Nanobody designs against a DUF1840 domain-containing protein

The target is a DUF1840 domain-containing protein from Pseudomonadota: MMIVFRSEVGPDIMMFDEVAQHMMELMAKEKAGRGVVTVEQLPEAIARLKAAVAADRALHSESQSGDDGENQAPRVGTAQRALPLIELLEISLARQKPVLWGV

Starting nanobody, numbered sequentially along the chain: QVQLQESGGGLVQAGGSLRLSCAASGRSISTYSMGWFRQAPGKEREFVAAINGDDGSTNYADSVKGRFTISRDNAKNTVYLQMNSLKPEDTAVYYCAANPTGVFNRDSGYWGQGTQVTVSS

Predicted structure:
């Protein structure tokens, strides 16, 4: 199942259900097919996701500056998965609009 | 850098079948999440089908479940959409998308140019 995070003021962000539930857990939201981050809740949700991104980067900080193959698949973790959602939450906060899914 | 090119669209009678292909170049997509999206005139782009890059599981929009099948051939670096029992409501431009994260966003990631599918009644 795909979960779509929506706001009036930004592009839809679509995730597989398992990834979306992880994001919901990070934002301290119920892991459900339907929900909202209200305007009042946006600052905390953003802060929680950013903290998770920072923790992920610290845990997986690879200081290798060597050549990998040019066509290797990029590394994927919480940071890469959360960043588009953080961006949607930030524009929604700036424009005072909630972020919803499952509606 | 990944470049995606869709093919296989065209005009078909209702009840017919088409197979869309999405050929990727520049990088192997074997670990990428891949999806098909469609956009009818005057409508927003909507999800059709996806393959999760992590475990190979598939997901379908309710409107196409049981009729459409997404598949991947990693040796050919290609993703397919088999469309059966086509309806006029399936008329749209179909887009292939690739993202290593499994997070699809219209404004980022890799997208093809689209291929037109027209289903006549």
């Amino acid at each position: 199942m795909m979960i779509v995070f929506r706001s009036e003021v930004g592009p839809d962000i679509m995730m597989f259900d398992e990834v979306a539930q992880h994001m919901m857990e990070l934002m301290a939201k119920e892991k459900a097919g339907r929900g909202v981050v209200t305007v009042e809740q946006l600052p905390e949700a953003i802060a929680r996701l950013k903290a998770a991104v920072a923790a992920d980067r610290a845990l997986h900080s690879e200081s290798q500056s060597g050549d990998d193959g040019e066509n290797q698949a990029p590394r994927v973790g919480t940071a890469q998965r959360a960043l588009p959602l953080i961006e949607l939450l930030e524009i929604s906060l700036a424009r005072q609009k909630p972020v919803l899914w499952g509606v | 850098q990944v470049q995606l090119q869709e093919s296989g669209g065209g005009l078909v009678q209702a009840g017919g079948s088409l197979r869309l292909s999405c050929a990727a170049s520049g990088r192997s997509i074997s670990t990428y999440s891949m999806g098909w999206f469609r956009q009818a005139p005057g409508k927003e782009r909507e999800f059709v089908a996806a393959i999760n890059g992590d475990d190979g599981s598939t997901n379908y929009a309710d409107s196409v479940k049981g009729r459409f099948t997404i598949s991947r051939d990693n040796a050919k670096n290609t993703v397919y959409l088999q469309m059966n029992s086509l309806k006029p409501e399936d008329t749209a431009v179909y887009y292939c998308a690739a993202n290593p994260t499994g997070v699809f966003n219209r404004d980022s990631g890799y997208w093809g140019q689209g291929t037109q599918v027209t289903v006549s009644s």

All structures and changes in binding described here are computed predictions, not measurements.

Candidate 1. G102→R edits a CDR3 glycine that only grazes target M14, M15 and F16. It is predicted to weaken binding greatly relative to the starting design. The arginine contacts target F16 and V19, forms a backbone hydrogen bond with F16 and pairs with E18, but lies near the positive R81. Binder D54 loses its salt bridge to R81, and other contacts lapse, so the local gains may come at the surroundings' expense.

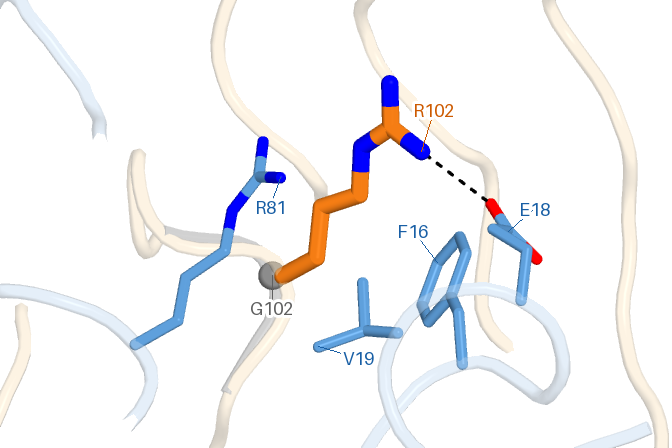
G102→R beside target F16, E18, V19 and R81, with the old residue gray, the new one orange and target residues blue. The close-ups each come from a single predicted structure, whose polar contacts are dashed; the description keeps to bonds found in a majority of the models.

Candidate 2. R106→M replaces a CDR3 arginine that only brushes target D12. It outperforms the starting design in silico and becomes the incumbent. Methionine lies against target D12 and M14 and makes a backbone hydrogen bond with D12. A flexible, nonpolar side chain probably suits M14 and lets the two backbones meet.

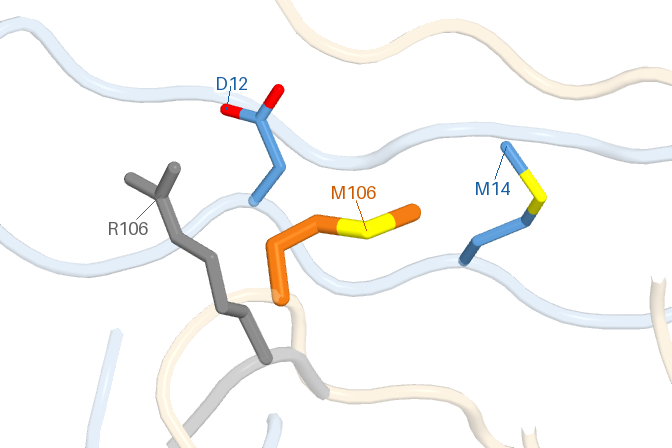
R106→M with target D12 and M14.

Candidate 3. G102→R is now made alongside M106, the glycine again skimming target M14, M15 and F16. Affinity is expected to fall sharply. Arginine reaches target F16, E18 and V19 as before, while binder D54 loses R81 and binder A50 loses M2. M106 apparently does not help the loop accommodate it.

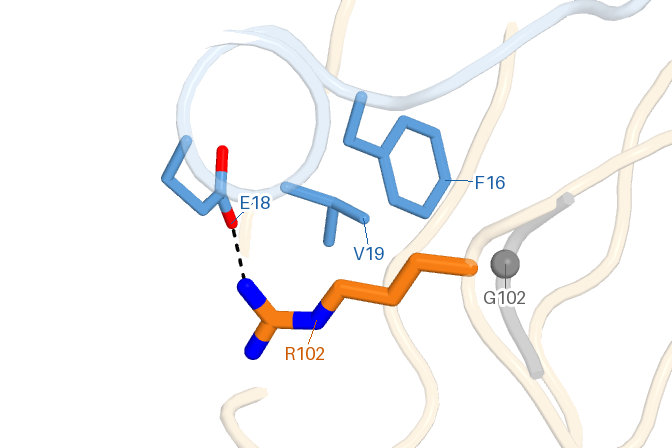
G102→R with target F16, E18 and V19.

Candidate 4. G102→A adds just a methyl group to the same lightly engaged glycine. It underperforms the incumbent in silico. Alanine touches target F16, but binder M106 comes away from target M14, suggesting that even a small side chain can shift this version of the loop.

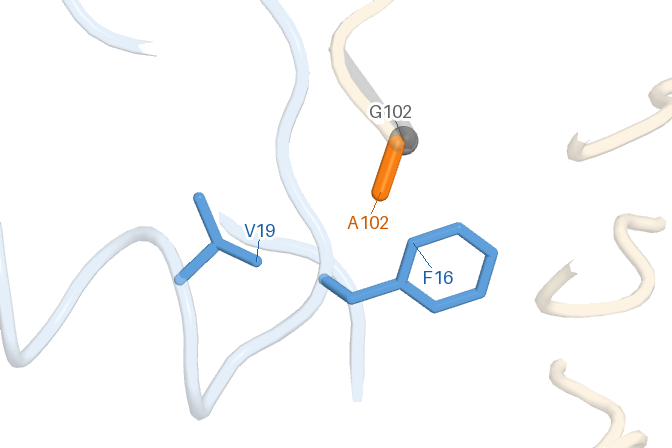
G102→A with target F16 and V19.

Candidate 5. N105→G removes a CDR3 side chain resting on target P11 and I13. The edit is predicted to weaken binding substantially. Glycine only grazes target D12 and I13, binder M106 loses its backbone bond to D12, and binder F47 and A50 lose M14 and M2, respectively. The asparagine probably helps seat the loop along the target strand.

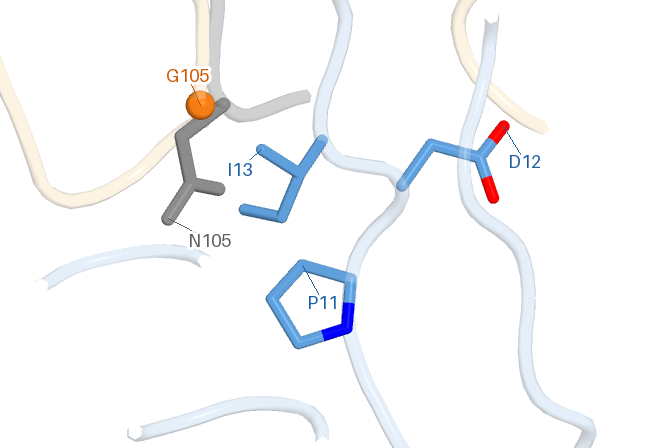
N105→G with target P11, D12 and I13.

Candidate 6. N52→G/G102→N/N105→P changes a CDR2 contact with target F16, the glycine near M14 to F16, and the contact with P11 and I13. It underperforms the incumbent by a wide margin in silico. Binder N102 engages target F16 and V19, but G52 hardly reaches F16, and P105 meets target P84, which binder V103 loses. The loop may be rearranged, though no single edit can be blamed.

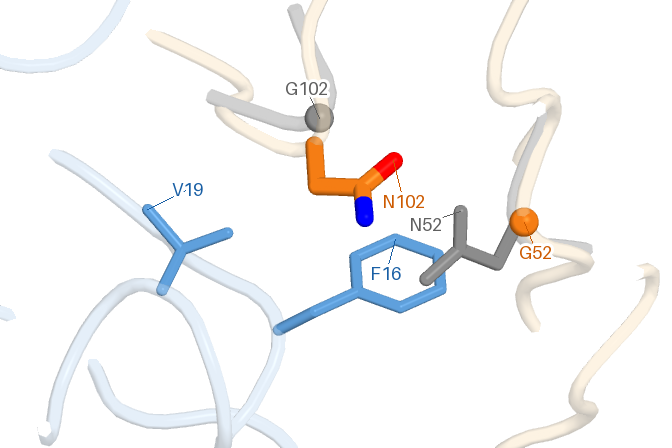
G102→N and N52→G with target F16 and V19.

Candidate 7. D55→S/T101→I/G102→R combines the glycine edit with changes to a CDR2 aspartate lacking lasting contacts and a CDR3 threonine that touches target V76 and Q80 and has a backbone hydrogen bond to R81. It is expected to reduce affinity greatly. No reliable binding arrangement emerges, so contacts cannot explain the result.

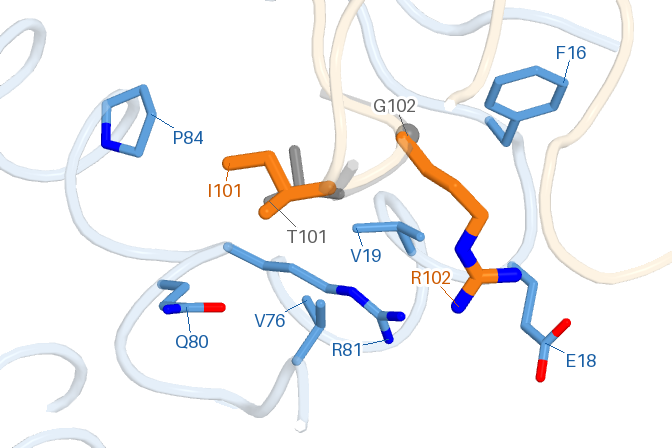
T101→I and G102→R with target F16, E18, V19, V76, Q80 and R81.

Candidate 8. F104→V shrinks a CDR3 residue that sits against target M2 and F16 and bonds backbone to backbone with M14. Predicted binding weakens drastically, and the complex cannot be placed with confidence. A plausible inference is that the aromatic ring fills a hydrophobic space that valine cannot span.

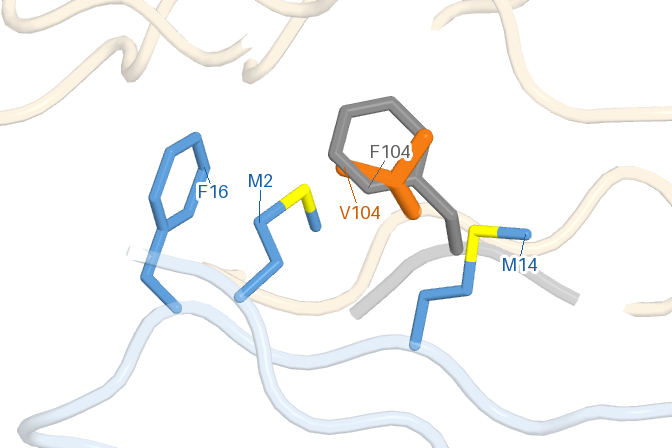
F104→V with target M2, M14 and F16.

Candidate 9. G102→D puts a negative charge on the glycine beside target M14 to F16. It underperforms the incumbent heavily in silico. Aspartate touches target F16 and forms a salt bridge with R81, but binder T101 loses its backbone bond to R81. The new pairing may disturb how the loop meets that helix.

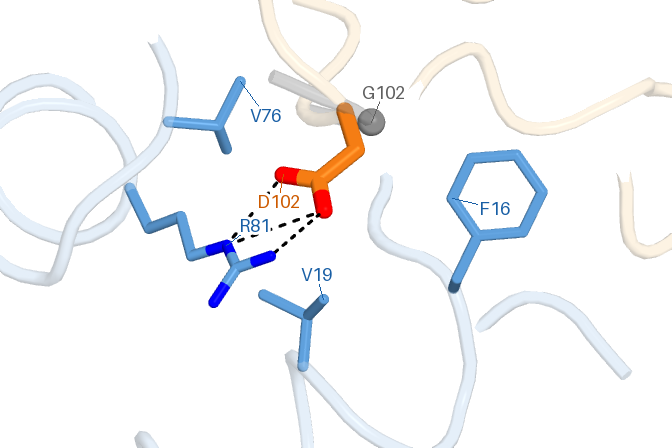
G102→D with target F16, V19, V76 and R81.

Candidate 10. N99→T/G102→R/D107→G edits three CDR3 positions: N99 has no persistent target contact, G102 skims M14 to F16, and D107 rests on target P11. The combination is predicted to strengthen binding and becomes the incumbent. R102 makes its familiar contacts with target F16, E18 and V19, and binder D54 again loses R81. T99 stays uninvolved, while G107 only brushes P11. Contacts do not explain the reversal from candidate 3; one or both companion edits may let the loop accommodate arginine.

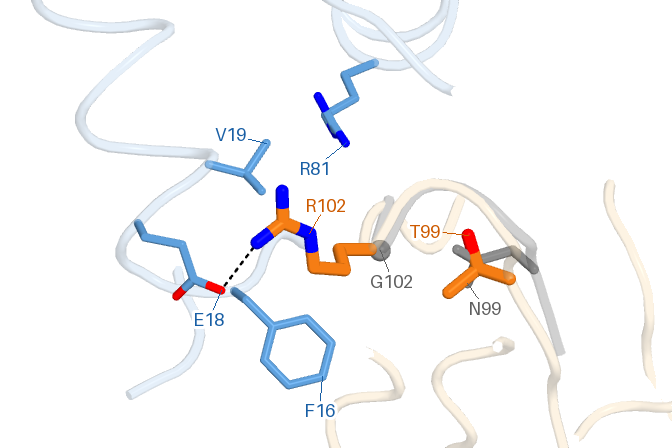
G102→R and N99→T with target F16, E18, V19 and R81.

Candidate 11. S33→L/N59→R/F104→L alters CDR1 S33, against target F16; CDR2 N59, which touches target M1 and M2 and hydrogen-bonds to the M1 backbone; and F104, against target M2 and bonded to M14. A large drop in affinity is expected. Binder R59 gains a salt bridge with target D17 but gives up the M1 bond, L104 loses M2, and binder T101 loses V76 and its R81 bond. These losses probably outweigh the new charge pair, but the edits cannot be separated.

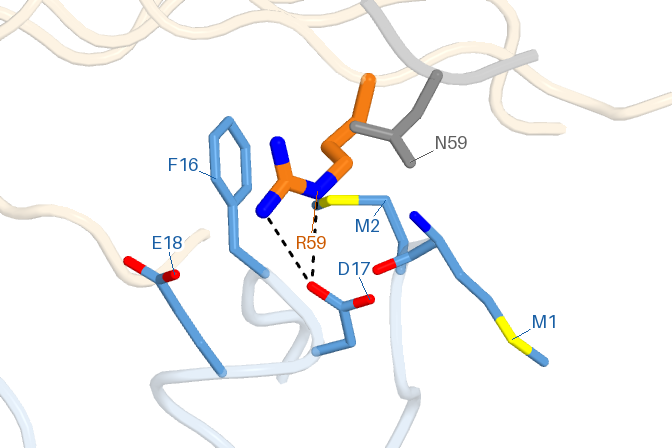
N59→R with target M1, M2, F16, D17 and E18.

Candidate 12. S33→I alone enlarges the serine lying against target F16. It is predicted to weaken binding markedly. Isoleucine still touches F16, but binder N52 no longer does, and binder N59 loses its close fit against target M1 and M2. The extra bulk likely crowds out these neighbors.

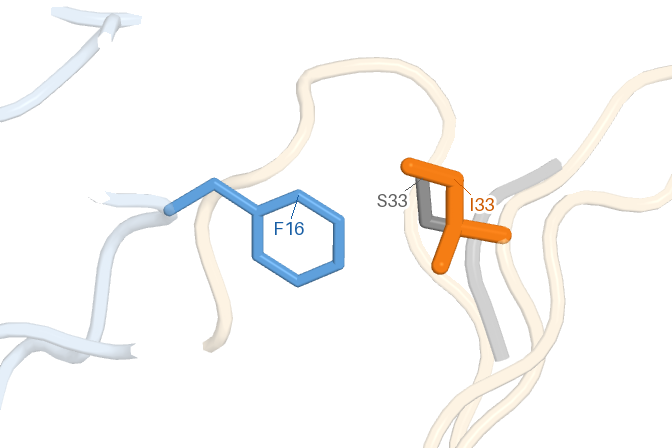
S33→I with target F16.

Candidate 13. S33→W/N59→G/G107→R changes the serine at target F16, the asparagine at M1 and M2, and the glycine near P11. In silico, it badly underperforms the incumbent. Binder W33 touches F16 and R107 reaches P11, but G59 disengages, N52 loses F16 and T101 loses target V76. Crowding at F16 and release of the target's N-terminus could both contribute.

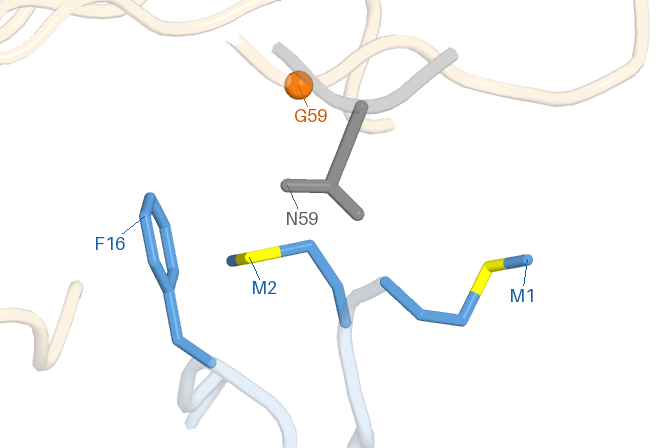
N59→G with target M1, M2 and F16.

Candidate 14. N52→Y/V103→Y/F104→R replaces N52, which touches target F16 and now hydrogen-bonds to E18; CDR3 V103, nestled against target M15, R81 and P84; and F104, at target M2 and M14. It is expected to reduce affinity severely, and no dependable complex is obtained. Added bulk and a charge in a nonpolar site are possible causes, neither tested in isolation here.

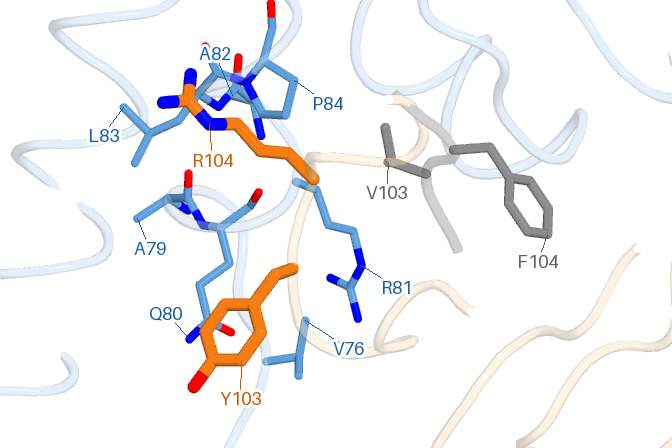
V103→Y and F104→R laid onto the earlier design's pose, with target V76, Q80, R81 and P84.

Candidate 15. N52→Q lengthens the amide that meets target F16 and E18. Predicted binding is essentially unchanged, and the incumbent stays. Glutamine keeps the F16 contact without the E18 hydrogen bond, which suggests that this bond is dispensable.

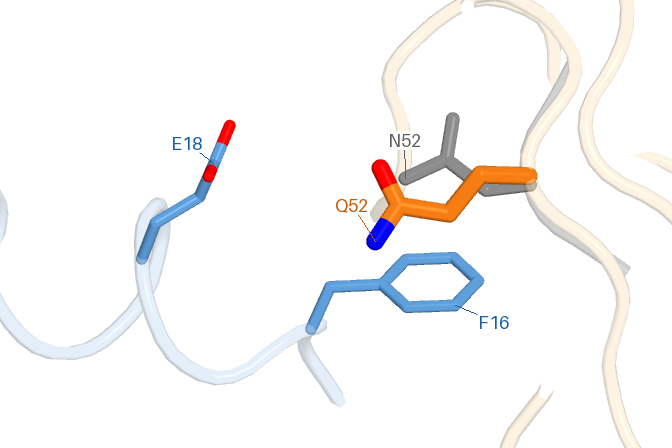
N52→Q with target F16 and E18.

Candidate 16. D55→S, this time alone, neutralizes the CDR2 aspartate that has no lasting hold on the target. It is expected to enhance affinity and becomes the incumbent. Serine makes no regular contact either, and binder M106 loses target M14, so contacts do not explain the gain. Relief of repulsion is possible, since D55 lies near target E18 in the starting design.

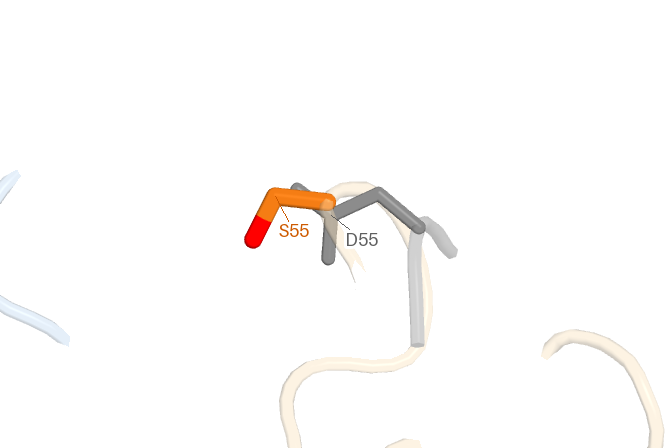
D55→S, with no target residue close enough to be drawn.

Candidate 17. S33→T/I51→F/N52→L edits the serine against target F16, a CDR2 isoleucine that only brushes it, and the asparagine at F16 and E18. The set is predicted to weaken binding considerably. Binder T33 and L52 touch F16, but F51 does not, and the E18 hydrogen bond goes. Binder R102 also loses its backbone bond to F16, F47 loses target M14 and N59 loses M2. Together, the edits may distort the fit around F16.

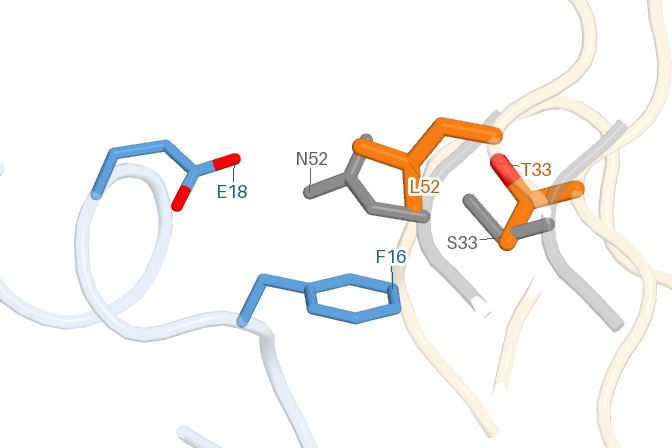
N52→L and S33→T with target F16 and E18.

Candidate 18. N52→F puts an aromatic ring in place of the amide at target F16 and E18. It underperforms the incumbent by a large margin in silico. The ring meets F16, but binder S33 loses that contact, and binder N59 loses target M2 and its bond to M1. Because glutamine forgoes the E18 bond without penalty, crowding is the likelier cause.

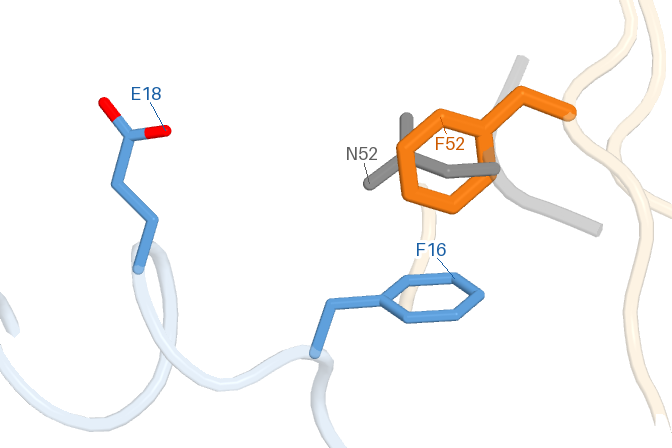
N52→F with target F16 and E18.

The best design is candidate 16, carrying D55→S/N99→T/G102→R/R106→M/D107→G, and it is predicted to bind far more strongly than the starting nanobody: QVQLQESGGGLVQAGGSLRLSCAASGRSISTYSMGWFRQAPGKEREFVAAINGDSGSTNYADSVKGRFTISRDNAKNTVYLQMNSLKPEDTAVYYCAATPTRVFNMGSGYWGQGTQVTVSS

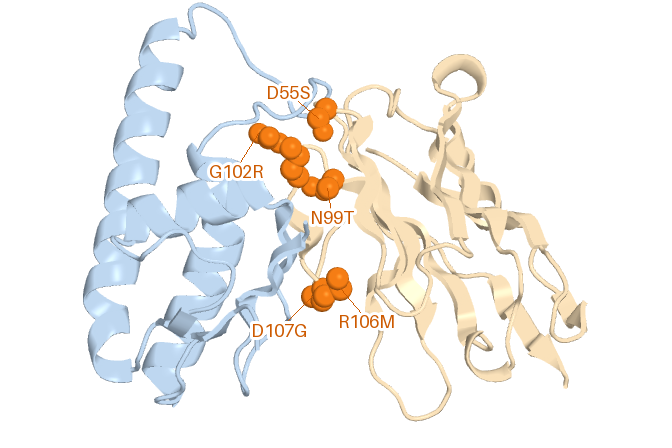
The final complex, with the target pale blue, the binder pale orange and side chains that differ from the start as orange spheres.

The predictions favor a CDR3 that runs along target D12 to F16, with backbone hydrogen bonds from binder positions 102, 104 and 106. They favor phenylalanine at 104 against target M2 and F16, asparagine over glycine at 105 beside I13, and methionine over arginine at 106. Arginine at 102 pairs with target E18, but is favored only in the company of T99 and G107. Binder T101 and V103 cover the patch around target Q80, R81 and P84, framework F37 and F47 cover M14, and N59 holds M1 and M2, though none of these is tested alone.

Around target F16, the predictions favor a small residue at binder position 33 and an amide at 52; further out, they prefer serine to aspartate at 55. They disfavor adding hydrophobic bulk at 33 or 52, trimming 104 or 105, and pursuing a new salt bridge at the cost of the neighboring fit.